User: The target is a PH domain-containing protein from Pseudonocardiaceae: MAALQNVRGVLVGSMKEVNLLPGYLRPEEQVLALTAAQGEGQGVLACTNRRLLFLFVGVVRRQFLEVDWNRTKHIFYSQSTKTFSVYTTKFSKRAVPAFTVRVNNLNDANAIAHAAQSAAAAPRLDVV

The starting nanobody, numbered sequentially, is: EVQVVESGGGLVQPGGSLRLSCAASGFTSPSIPLATGWYRQAPGNQHERVAIIFRGGETHYPDSVKGRFTISRDNAKNTGYLQMNSLKSEDTAVYYCATFRLDEDFKIKQYWGQGTQVTVSS

Predicted starting complex, target first:
């Protein structure tokens, strides 16, 4: 009960994005995991069977970021900055992520990373 | 178990009209879906969304059908509709209804019908 209400509370600030997310999905694309995340504003980070995506819906504009699994080289979560980053280039110190979003809760970040690993066999990187 | 069944397809001449229905059943609790959408697939083509209506009532259409197709719903009957007017031969396809719902684990579940054939031919 408490865990469900805490998860529900996290998504309350992102329910506009949750309600509109079906319009951003490809036919037969399945959402495997979903959590609140911060990009240009508070939105949702979703792991699907095809890609990782982030959606923010503001009053004036929207932010939609996505990387298909076939273009994904690395996924990285930093506990110190609480950021979830996706790379489409070889891992290096100078690599620039395709996108970065903030995910405050480690369990939520791990749920997304775990879903991504099962969906795409992408390498999972833990953060010390 | 939730089931989705399309009906109303058939053969029609160019310029004609059809109304498709999407009946959903098997819900354990009454809730309005996140969205209901209509999709089509012609042989050799990828699926194309032709209409979607969101829980809040907002609708979206691609340019290929805008002004000719209208999506609507009757929440009391758990039924969605697609009114197709001014039909063209390129609208020939199997039409599928999908309903999107958020489960208690905050996963989006999708329920798809079996499809109904629409053929526009002179």

Model: All structures and binding effects here are predicted from modelled interfaces, not measured.

User: In the first round, does F106P leave binding increased, decreased or unchanged?

Model: Greatly increased, by prediction, so this becomes the current lead. In CDR3, F106 lies against target V7, R8 and L11. Proline keeps target L11 and reaches target L34, while binder L102 gains target L11 and M15, and binder W112 loses target P27. The compact, rigid ring may seat the loop better on this hydrophobic patch.

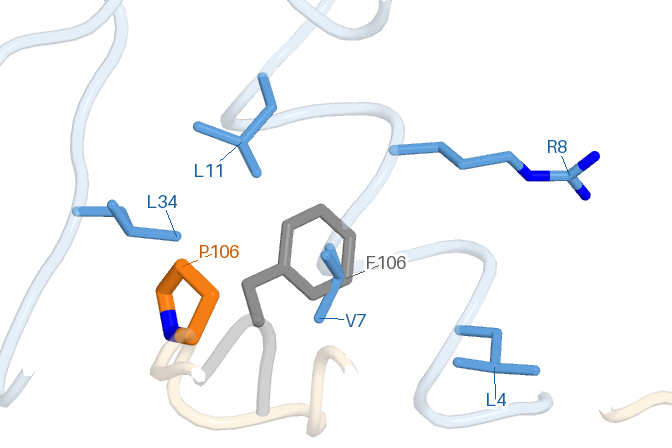
F106P is shown with target L4, V7, R8, L11 and L34, the old side chain gray, the new orange and the target's residues blue. Each close-up shows one of several predicted models, with close polar atoms joined by dashes; the text counts only contacts that most of the models share.

User: Would E58Q be worth keeping?

Model: Not especially; predicted binding barely changes. E58, in CDR2, forms a salt bridge with target R62 in the starting design, but only grazes target L20 and R62 in the current lead. Glutamine makes no lasting contact, so the charge seems dispensable.

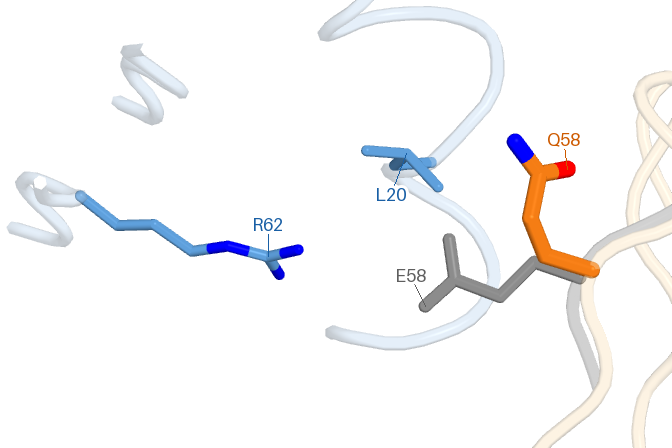
E58Q is shown with target L20 and R62.

User: True or false: E58I/L102N/Q110P would outperform the current lead.

Model: False; it is predicted to do far worse, in a different pose. In CDR3, N102 gives up leucine's packing against target L11, M15 and V18, and P110 loses glutamine's hydrogen bond to the target E29 backbone. Binder I58 now meets target V31 and L32. Losing hydrophobic contact is a plausible cause, but no edit is isolated.

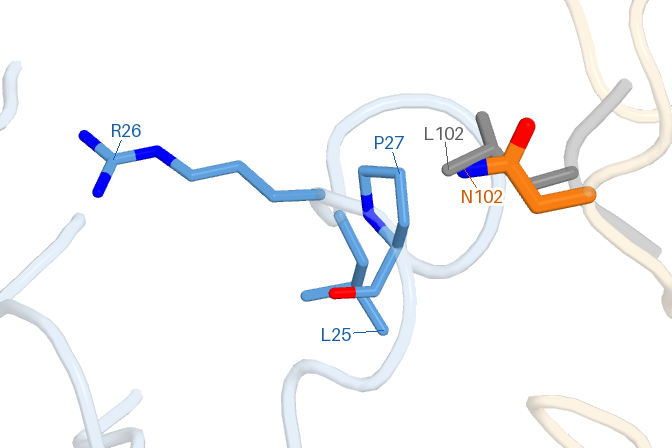
L102N is shown with target L25, R26 and P27, the old binder overlaid on the new pose.

User: Does E104S make the binder any weaker?

Model: Not weaker, just about equivalent in the model. Glutamate and serine at this CDR3 position both merely brush target V7, so there is apparently little to lose.

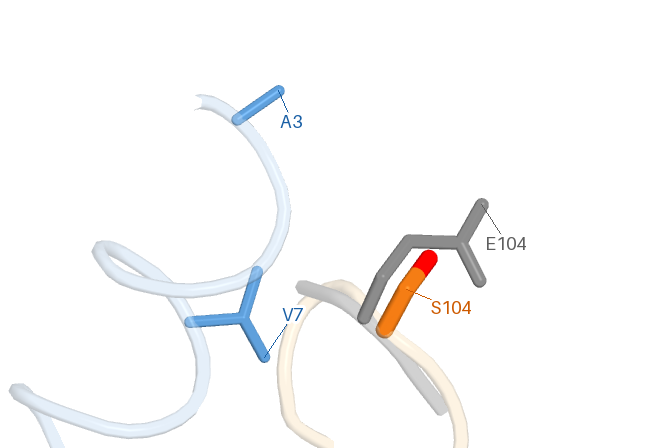
E104S is shown with target A3 and V7.

User: What would you expect from A35K?

Model: Expect much weaker binding. A35, in CDR1, rests against target P22, and the lysine variant has no reliable pose. A long, charged side chain probably cannot fit where the methyl group sits.

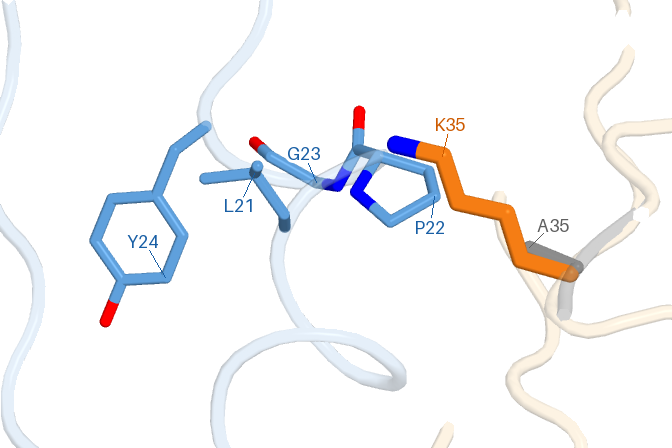
A35K is overlaid on the earlier pose, with target L21, P22, G23 and Y24.

User: Consider D105N. Does it raise, lower or preserve binding?

Model: It roughly preserves predicted binding. D105, in CDR3, has no stable target contact, and asparagine only skims target V7, suggesting that this charge matters little.

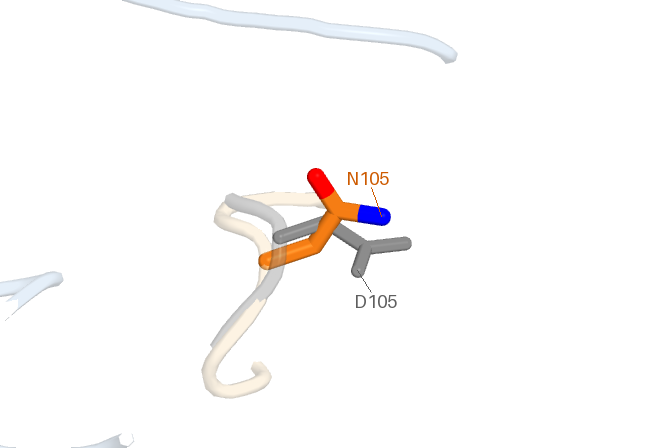
D105N is shown with no target residue close enough to draw.

User: How would you classify the effect of A35L/R55K/D103P?

Model: Predicted binding is sharply decreased. Beforehand, binder A35 contacts target P22, R55 in CDR2 grazes target N19, and D103 in CDR3 has no steady partner. Afterwards, the binder cannot be placed with confidence. Crowding at position 35 would agree with A35K, though the other edits may contribute.

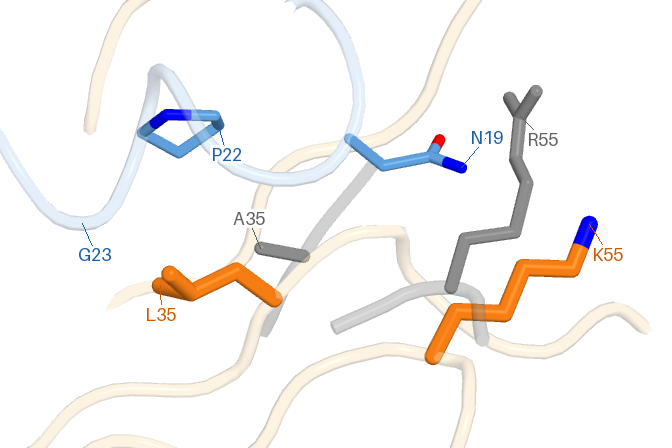
A35L and R55K are shown with target N19, P22 and G23.

User: If L34F were adopted, would it be worth keeping?

Model: No, predicted binding declines steeply. Binder L34, in CDR1, nestles against target V18, N19 and P22, whereas phenylalanine yields no dependable pose. Both are hydrophobic, so the ring's size or shape is the likely problem.

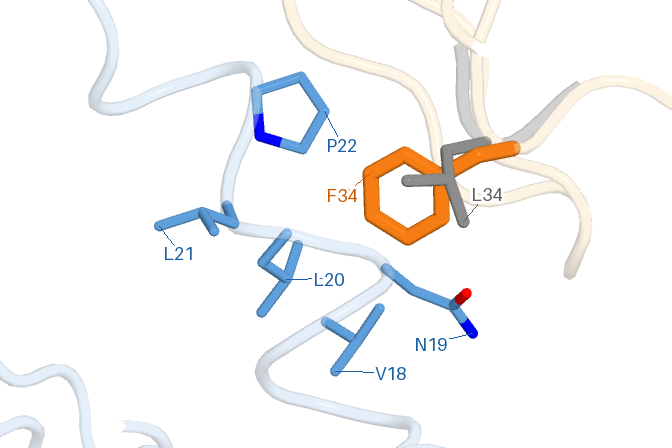
L34F is shown with target V18, N19, L20, L21 and P22.

User: True or false: L34Y/I108Y/Q110W would beat the current lead.

Model: False; it is predicted to fall far short, with no trustworthy pose. Besides binder L34, it replaces CDR3's I108, which contacts target L21, V31 and L34, and Q110, which hydrogen-bonds to the target E29 backbone. The aromatic ring at position 34 echoes L34F, but this round cannot apportion blame.

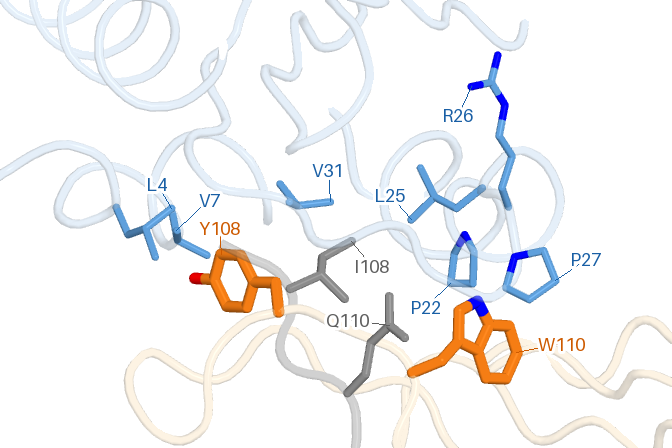
I108Y and Q110W are shown with target residues including P22, L25, P27 and V31.

User: I wonder whether E104P weakens binding.

Model: It does not; computed binding is about the same. Proline trades glutamate's glancing contact with target V7 for packing against target A3, with no evident benefit.

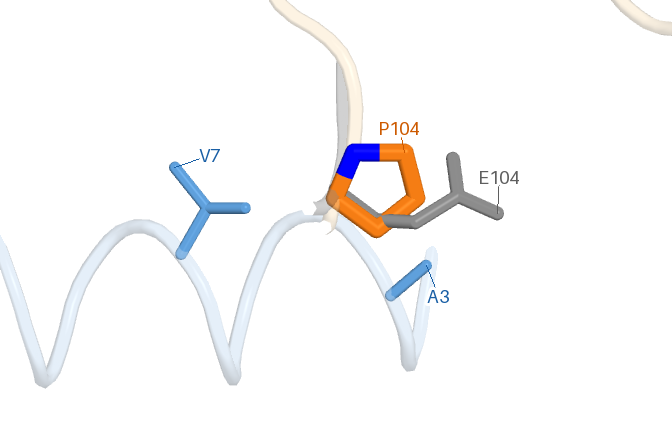
E104P is shown with target A3 and V7.

User: What should I expect if S29D is applied?

Model: Expect roughly unchanged binding. Neither serine nor aspartate at this CDR1 position holds on to the target, so the added charge probably has little to act on.

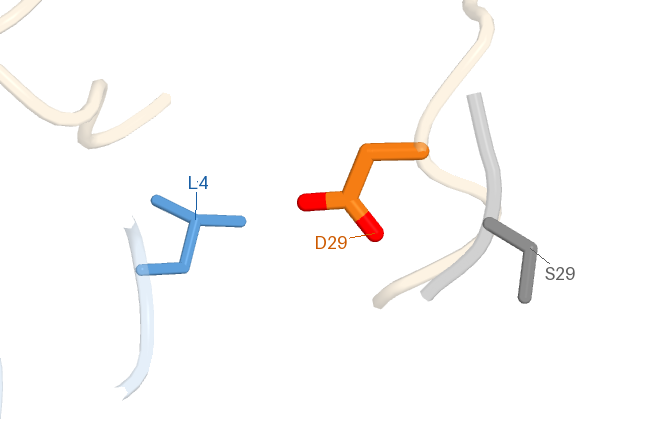
S29D is shown with target L4, the old binder overlaid on the new pose.

User: Does E58Y raise, lower or preserve binding?

Model: It preserves it, more or less, in the predictions. Glutamate's faint contacts with target L20 and R62 go, and tyrosine finds no steady partner. As with E58Q, the position looks peripheral. The current lead still carries only F106P.

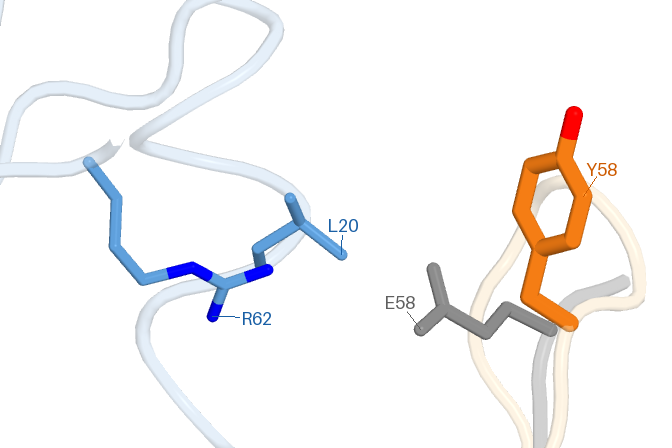
E58Y is shown with target L20 and R62.

User: Classify binding after I108W as increased, decreased or unchanged.

Model: Increased, by prediction, making F106P/I108W the current lead. Tryptophan keeps isoleucine's contacts with target L21, V31 and L34 and adds target P22. Binder I32, R55 and Q110 gain packing against target L4, N19 and Q30, respectively, while binder L34, L102 and P106 lose it against target N19, V18 and L34. Wider hydrophobic coverage may outweigh those losses.

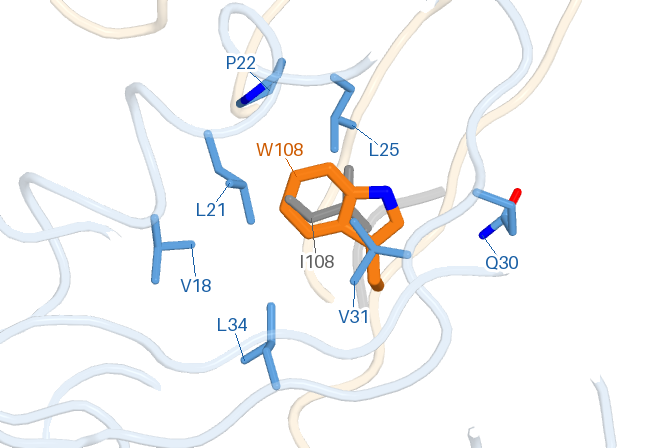
I108W is shown with target residues including L21, P22, V31 and L34.

User: Would F54Y/L102Y/D105L be worth adopting?

Model: No, modelled binding drops heavily, and no convincing pose emerges. In the current lead, CDR2's F54 lies against target L20 and G23, binder L102 meets target V7 and M15, and binder D105 has no regular partner. Either tyrosine might bring unwelcome bulk or polarity, but the edits' effects cannot be separated.

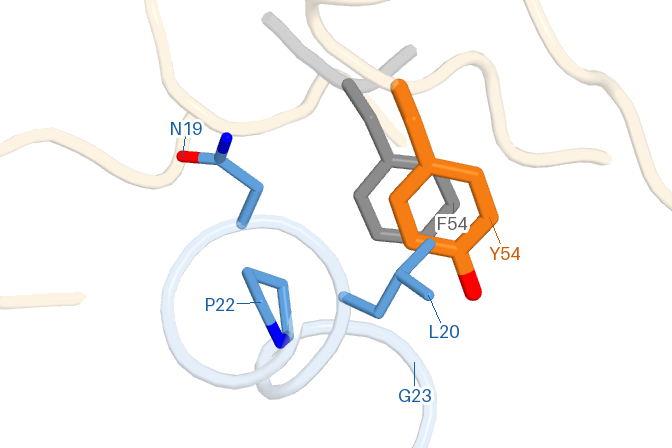
F54Y is shown with target N19, L20, P22 and G23.

User: True or false: K107R/W108I/Q110V would outperform the current lead.

Model: True, it is predicted to bind better and becomes the current lead. In CDR3, R107 reaches target L32, where lysine has no steady contact. The restored I108 loses target P22 but forms a backbone-to-backbone hydrogen bond with target V31. V110 still lies against target Q30, exchanging glutamine's bond to target E29 for a backbone hydrogen bond to Q30. Binder L34, L102 and P106 pick up target P22, V18 and L34, respectively, while framework H47 loses its hydrogen bond and packing with target E28.

Isoleucine and valine favor extended backbones, which may help CDR3 pair with the target's strand, though no single edit can take the credit.

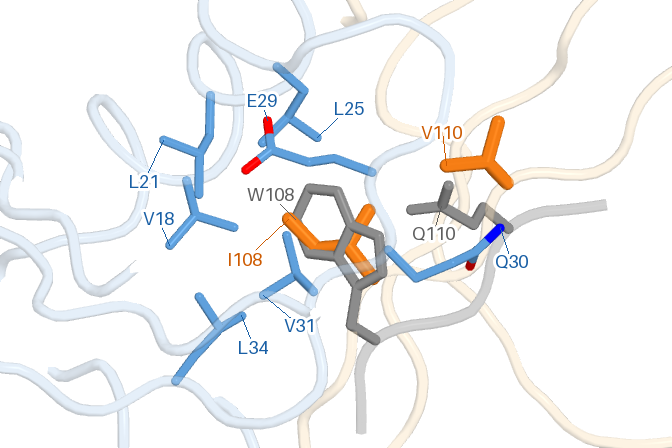
W108I and Q110V are shown with target residues including L21, E29, Q30, V31 and L34.

User: Can you tell me whether L34N makes a weaker or a stronger binder?

Model: A far weaker one, by prediction. Binder L34 contacts target V18, N19 and P22, and asparagine leaves no credible pose. Together with L34F, this suggests the site needs both leucine's shape and its nonpolar character.

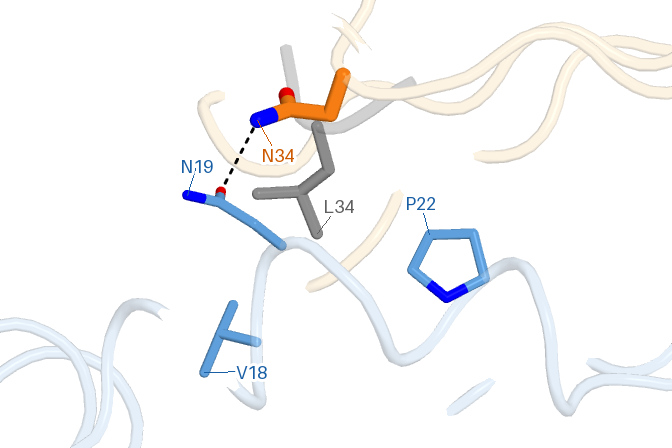
L34N is shown with target V18, N19 and P22.

User: Which design is best overall, and what does this target want?

Model: F106P/K107R/Q110V, predicted to bind far better than the start, with a confidently modelled interface: EVQVVESGGGLVQPGGSLRLSCAASGFTSPSIPLATGWYRQAPGNQHERVAIIFRGGETHYPDSVKGRFTISRDNAKNTGYLQMNSLKSEDTAVYYCATFRLDEDPRIKVYWGQGTQVTVSS

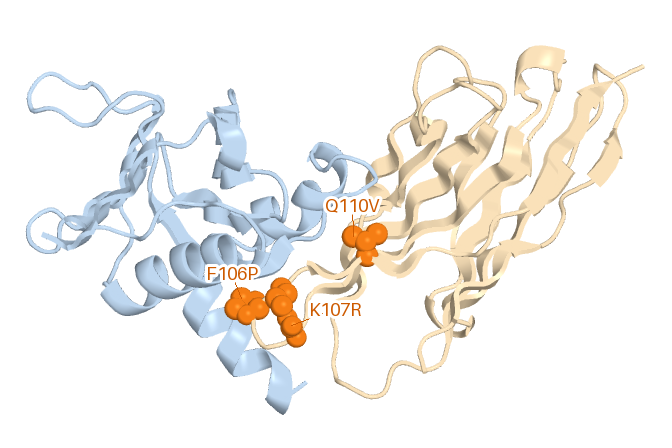
The final complex is shown with the target pale blue, the binder pale orange and side chains that differ from the start as orange spheres.

The predictions favor a close, mostly hydrophobic fit. Binder L34, A35, I52 and F100 surround target P22, with leucine preferred at 34 and a small side chain at 35. Binder F54 covers target L20 and G23, framework R49 hydrogen-bonds to the target G23 backbone, and the framework rings of Y39, H47 and W112 meet target P27.

In CDR3, they favor leucine at 102 and proline at 106 against the nonpolar helical surface around target V7 and L11. Binder R107, I108 and V110 work as a set along target Q30 to L32, combining packing with backbone hydrogen bonds. Tryptophan also suits 108, at least alongside K107 and Q110.

Single edits at binder 29, 58, 104 and 105 offer little predicted gain. The predictions argue against aromatic or polar replacements at 34, long side chains at 35 and, less certainly because the evidence comes from combined edits, more polar residues at 54 and 102.